Student: How does a binder grip a sheet where small, nonpolar residues lie among charged ones? That is the problem posed by this N-acetyltransferase from Nocardioides.

Target: MSEQVDVELDEARQRFVVTVDGVRAGYAGYELDGAVATLAVTVVDPAFGGRGLATRLADAAFEHARTSGWSVVPACSFMAAHVDKHPELADLVAR

Starting minibinder, 87 residues: MSEELRKLLREFKEFWKDYKEAVDEFMEDTDDPDRSKRALRRILDKQSEMRSFLSTEEARKILAKAGMTAEQGYDYFMNIADDLDNQ

Here is the predicted structure of the unmutated complex.
Amino acid sequence: MSEQVDVELDEARQRFVVTVDGVRAGYAGYELDGAVATLAVTVVDPAFGGRGLATRLADAAFEHARTSGWSVVPACSFMAAHVDKHPELADLVAR
Amino acid sequence: MSEELRKLLREFKEFWKDYKEAVDEFMEDTDDPDRSKRALRRILDKQSEMRSFLSTEEARKILAKAGMTAEQGYDYFMNIADDLDNQ
């Protein structure tokens, strides 16, 4: 039986939330200054590690940035590495 | 790792502990969105402090001997500190 992985945006807390079968498994936090989103932290609960959940958070964050007209500052190491691996995201990177 | 680089990492880890505390607070499941936002601002502030520490003339010289810029050193130390915390 496959796991149900969802990512939702919690604007009030400025974080993307990944859940696995409804259990909160990780977060990607951002600060928004106008249309510039600084992706400050990406964390996955170690109990859910090794399942690509941080990548799921990144995919959701960059998809949201594209649809919302944001530019992104990849301020945490995971997000910076993610952009390095995915050159198609370079046009979203601020500065 | 050279002895100089190891000493630099030890100093960096003192900043990193404060960063880790802010991350832990951000990870808490709380009903107060302002607490989550404050923890996030502390994370950004601590990241800026860690980058500034590694951008000092002394730190840059040590990192350059290891073949790293300040930014490369930041990424390297962040991964090592996280790995050591999870051992």

Tutor: It must cover the nonpolar patch while satisfying the polar groups around it. All structures and outcomes here are computed, never measured. Each variant swaps binder residues in the parent, the best design so far.

Student: Lys7, in the binder's first helix, has no steady target contact. Might Lys7Ala be expected to bind more poorly?

Tutor: No; binding should be similar. Alanine makes no contact either, and the parent stays.

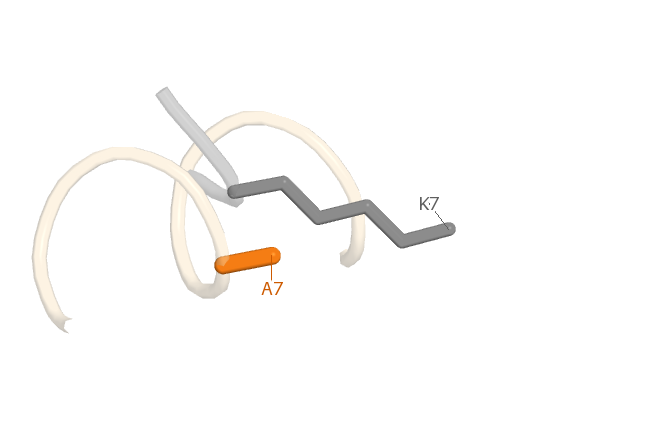
Lys7Ala, with no target residue near enough to draw; close-ups show old side chains in gray, new ones in orange and target residues in blue. The close-ups each come from a single predicted structure, whose polar contacts are dashed; the text follows the consensus of the predictions, so the two can differ.

Student: Tyr19, in the same helix, grazes the target's Val41. Where does Tyr19Pro stand relative to the parent?

Tutor: Behind it in predicted binding. The contact disappears, and proline, lacking a backbone NH, probably disturbs the helix.

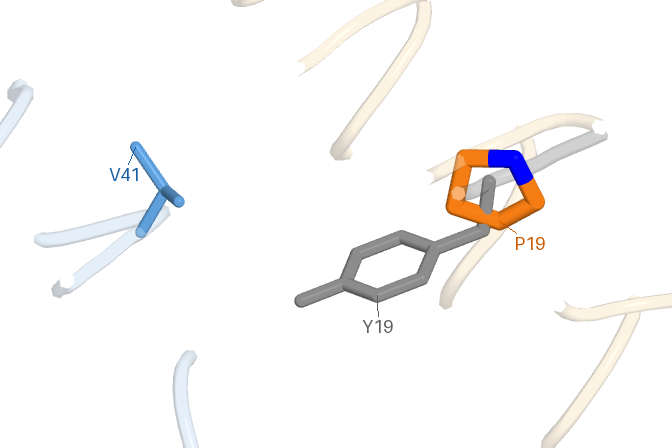
Tyr19Pro with the target's Val41.

Student: Asp31, in the binder's loop, hydrogen-bonds through its backbone to the target's Arg13. Does Asp31Val strengthen binding?

Tutor: Yes, in the prediction, and it becomes the parent. Valine keeps that bond, though neighboring Thr30 loses its own. The backbones of binder Glu28 and Asp29 now bond to the target's Arg15, and Asp29 also bonds to target Tyr27. Valine may favor a better-fitting loop shape.

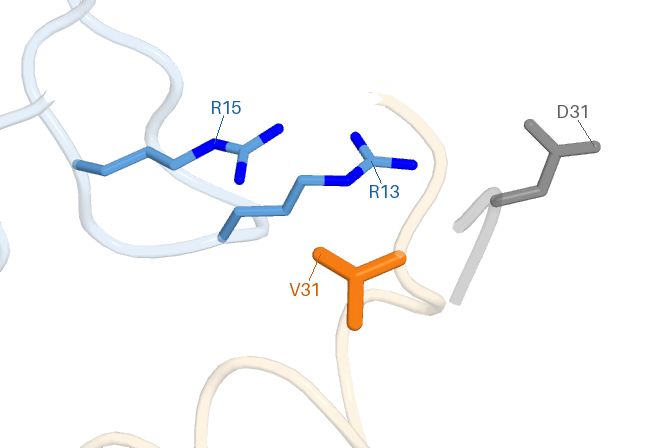
Asp31Val with the target's Arg13 and Arg15, the old binder laid onto the new pose.

Student: Met27 packs against the target's Tyr27 and Val43, while Arg51 bonds to the backbone of target Ala75. What happens with Met27Phe/Arg51Glu?

Tutor: Binding probably deteriorates, so both are dropped. Phenylalanine keeps methionine's partners, but glutamate makes no steady contact. The loop's bonds to target Arg15 go, as does binder Asp75's bond to target Ser77. Either swap could be responsible.

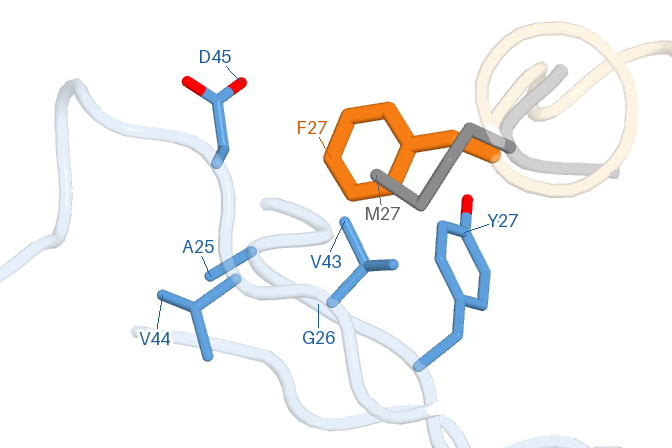
Met27Phe with target residues including Tyr27 and Val43.

Student: Phe26, in the first helix, lies against the target's Arg15, Gly29 and Val41, its backbone bonding to Arg15. How does Phe26Asp affect recognition?

Tutor: Predicted recognition suffers badly, and no reliable pose emerges. Glycine has no side chain, so the ring probably fills the space above it, which a short, charged aspartate cannot do.

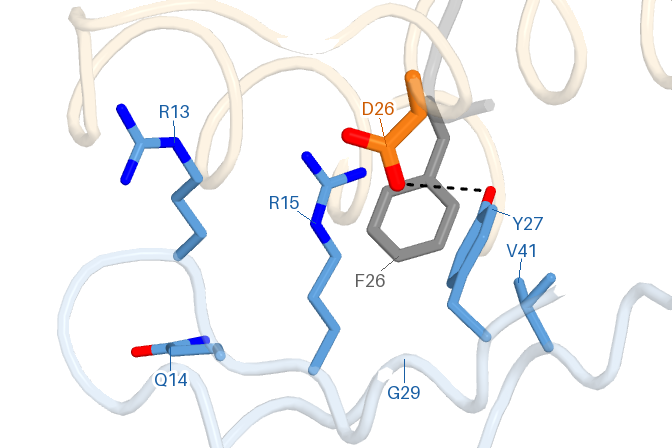
Phe26Asp with target residues including Arg15, Gly29 and Val41.

Student: Ser36, in the second helix, rests against the target's Arg13 and bonds to its backbone. Is complex formation favored or disfavored by Ser36Asp?

Tutor: Disfavored, in the model. Aspartate gains a salt bridge with Arg13 but gives up the backbone bond, and the loop loses its bonds to target Arg15 and its packing on Arg24. A small hydroxyl seems to fit better, so serine stays.

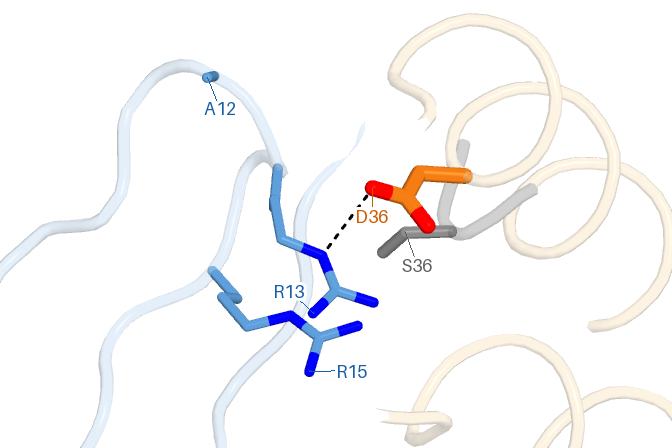
Ser36Asp with the target's Ala12, Arg13 and Arg15.

Student: Phe26 covers the target's Gly29, and Val31's backbone bonds to target Arg13. Might Phe26Tyr/Val31Thr be expected to bind more poorly?

Tutor: Yes, poorer binding is expected. Tyrosine keeps the packing and adds a bond to the backbone of target Gln14, but threonine only brushes Arg13. Binder Glu28 and Asp29 lose their bonds to target Arg15. The loop may have shifted, though neither swap can be blamed individually.

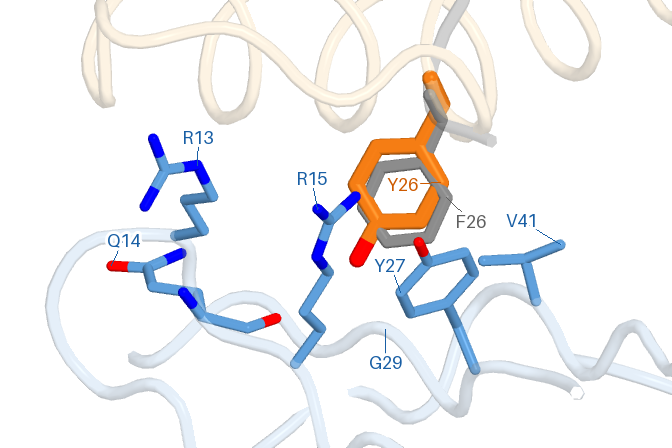
Phe26Tyr with target residues including Gln14, Arg15 and Gly29.

Student: Leu40, in the second helix, sits against the target's Gly29 and Tyr30. Where does Leu40Phe stand?

Tutor: Behind the parent in predicted binding. The ring also reaches target Glu31, Ala40 and Val41, yet the loop's bonds to target Arg15 and Tyr27 vanish. Its bulk may push the loop out of place.

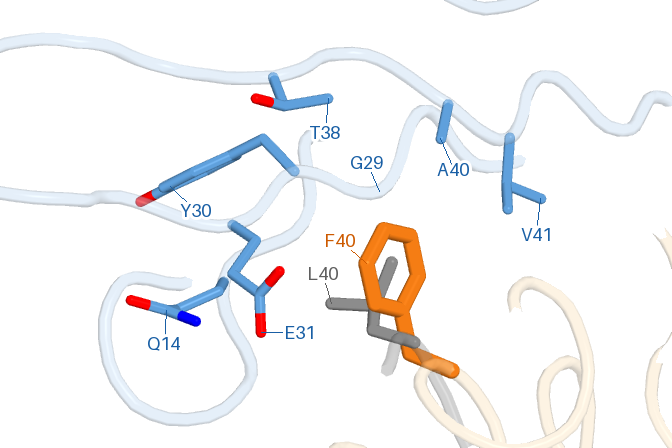
Leu40Phe with target residues including Gly29, Tyr30, Glu31, Ala40 and Val41.

Student: Met27 contacts the target's Tyr27 and Val43, and Val31's backbone holds target Arg13. Does Met27Glu/Val31Asp strengthen binding?

Tutor: No, predicted binding stays about the same, and the parent is kept. Glutamate bonds to target Tyr27 but leaves Val43, aspartate hardly reaches Arg13, and the Glu28 and Asp29 bonds to target Arg15 go. Since restoring Asp31 alone would undo a gain, glutamate may be compensating.

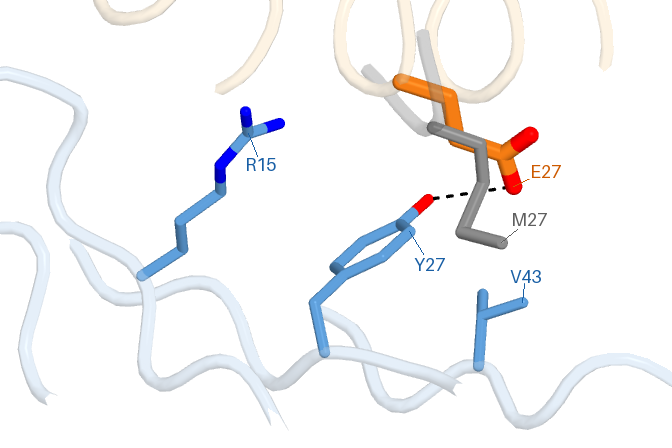
Met27Glu with the target's Arg15, Tyr27 and Val43.

Student: Ile43, in the second helix, packs against the target's Val41. What happens when the binder carries Ile43Leu?

Tutor: Binding probably deteriorates. Leucine still meets Val41, but binder Leu44 leaves target Thr38 and the loop's bonds to target Arg15 are lost. Moving the side chain's branch point may alter how the helix sits.

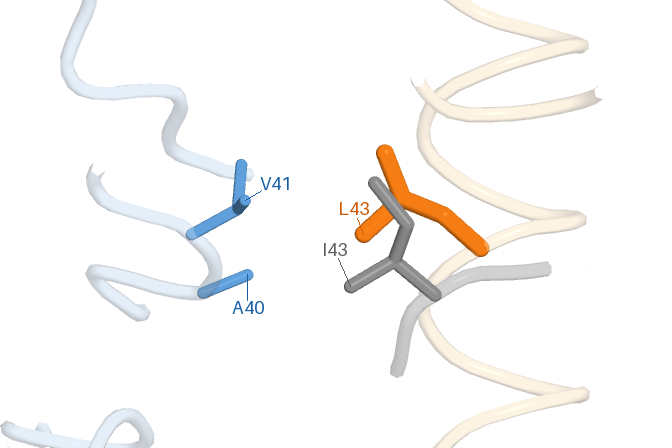
Ile43Leu with the target's Ala40 and Val41.

Student: The parent still has Leu40 against the target's Gly29 and Tyr30. How does Leu40Ile affect recognition?

Tutor: Predicted recognition improves greatly, making this the parent. Isoleucine keeps those contacts and adds target Gln14 and Glu31, while binder Phe26 gains target Tyr27. Branching near the backbone seems to fit the sheet better than leucine does, without phenylalanine's bulk.

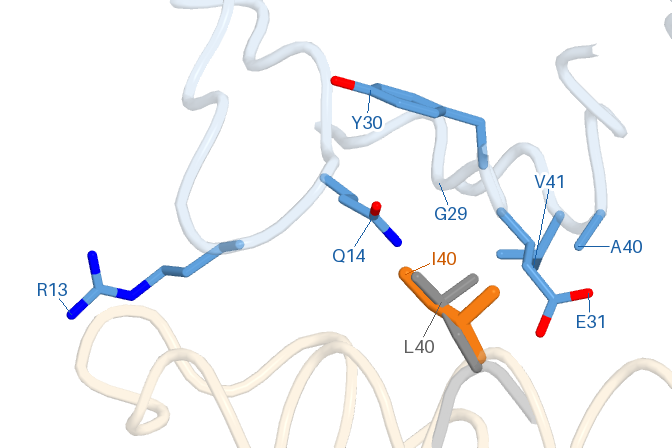
Leu40Ile with target residues including Gln14, Gly29, Tyr30 and Glu31.

Student: Phe26 now spans the target's Arg15, Tyr27, Gly29 and Val41, and Arg41 forms a salt bridge with target Glu31. Is complex formation favored by Phe26Val/Arg41Met?

Tutor: It is strongly disfavored in the prediction, with no dependable pose. Valine is much smaller than the ring, and methionine cannot form a salt bridge. Losing the ring could suffice, judging by Phe26Asp, but this pair cannot establish that.

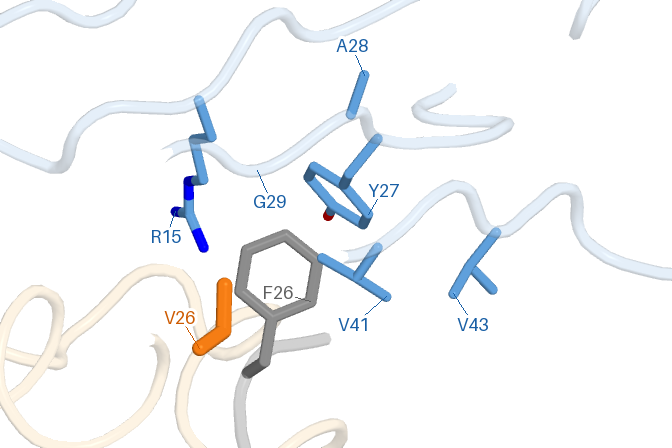
Phe26Val with target residues including Arg15, Tyr27, Gly29 and Val41.

Student: Ile80, in the fourth helix, makes no lasting target contact. Might Ile80Arg be expected to bind more poorly?

Tutor: No; binding should be similar. Arginine finds no partner either, although binder Asp29 stops packing on target Arg24. The parent is unchanged.

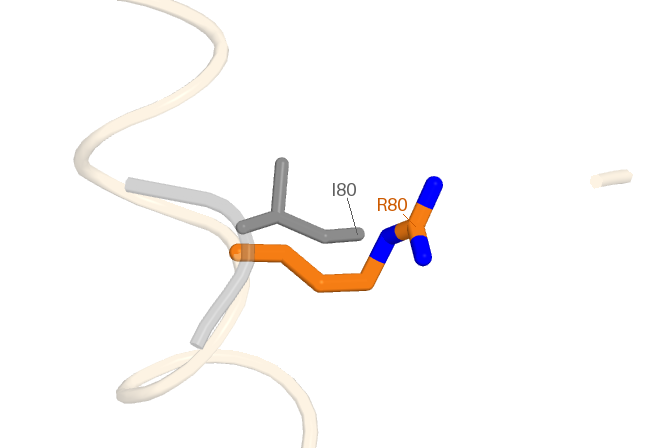
Ile80Arg, with no target residue near enough to draw.

Student: In the second helix, Gln47 and Arg51 bond to the backbones of the target's Ala40 and Ala75, respectively. Where does Gln47Asp/Arg51Lys stand?

Tutor: Level with the parent in predicted binding, so it is not kept. Both new residues merely skim Ala75, and binder Asp75 loses its bond to target Ser77. These hydrogen bonds appear dispensable.

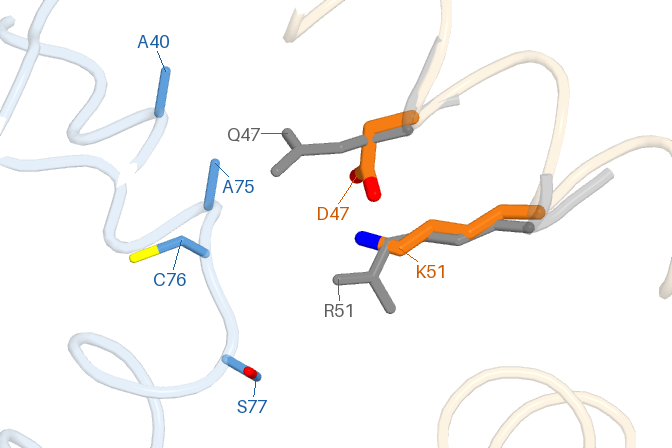
Gln47Asp/Arg51Lys with the target's Ala40, Ala75, Cys76 and Ser77.

Student: Glu25, in the first helix, has no steady target contact, while Gln47 bonds to target Ala40's backbone. Does Glu25Ile/Gln47Thr strengthen binding?

Tutor: Yes, it is predicted to, and both swaps enter the parent. Isoleucine makes no steady contact, and threonine gives up the bond, only grazing target Ala75. The contacts do not explain the gain, and neither swap can be credited alone.

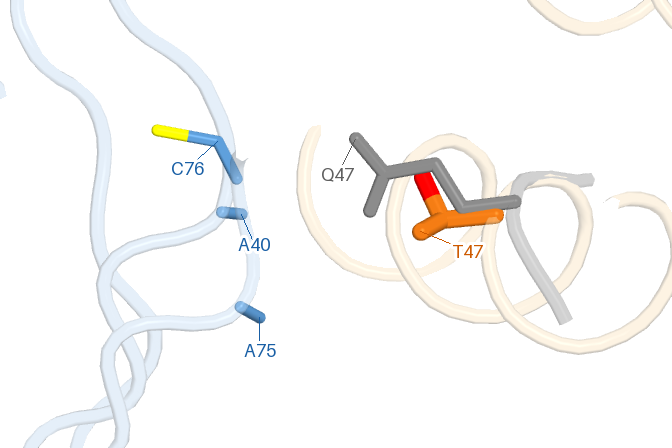
Gln47Thr with the target's Ala40, Ala75 and Cys76.

Student: Glu21, in the first helix, has no steady target partner, and the loop's Glu28 bonds through its backbone to target Arg15. What happens with Glu21Ala/Glu28Ser?

Tutor: Binding probably stays level, so the parent stands. Alanine makes no contact, and serine keeps the bond, presumably because it needs only the backbone.

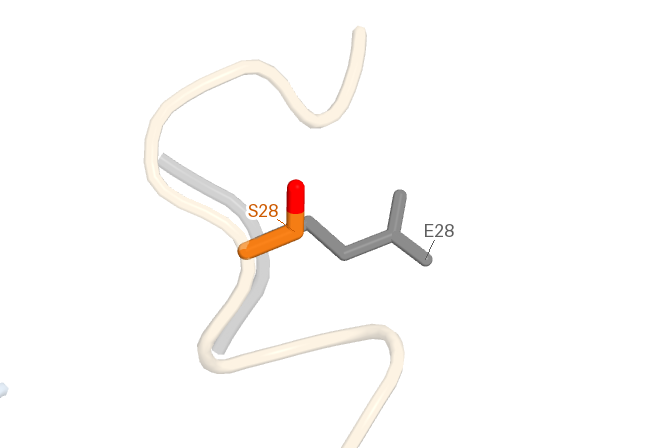
Glu28Ser, with no target residue near enough to draw.

Student: Which design comes out best overall?

Tutor: The one carrying Glu25Ile/Asp31Val/Leu40Ile/Gln47Thr, predicted to bind far better than the start, with a confidently modelled interface.

Final design: MSEELRKLLREFKEFWKDYKEAVDIFMEDTVDPDRSKRAIRRILDKTSEMRSFLSTEEARKILAKAGMTAEQGYDYFMNIADDLDNQ

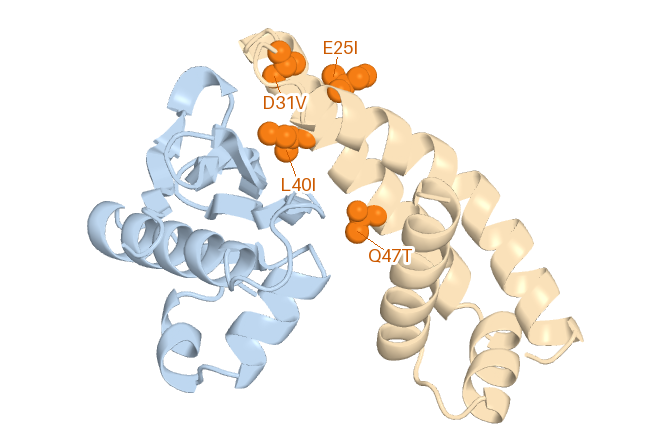
The final complex, with the target pale blue, the binder pale orange and side chains that differ from the start as orange spheres.

Student: So what does this target want from a binder?

Tutor: The predictions favor closely fitted nonpolar side chains on the sheet: binder Phe26 over the target's Gly29 and Val41, Ile40 against Gly29 and Tyr30, and Ile43 against Val41. They also favor a loop, with valine at binder position 31, whose backbone bonds to the target's Arg13 and Arg15, and a small serine at 36 to reach Arg13's backbone. The best design keeps binder Arg41 paired with target Glu31, though that bridge is never tested alone. Binder positions 7, 21, 28 and 80 look tolerant, and the hydrogen bonds from 47 and 51 seem optional.

The predictions argue against losing the ring at binder position 26, and against proline at 19, aspartate at 36, phenylalanine at 40 or leucine at 43. An added contact is no guarantee of better predicted binding, especially when the loop loses its hold on the target's Arg15.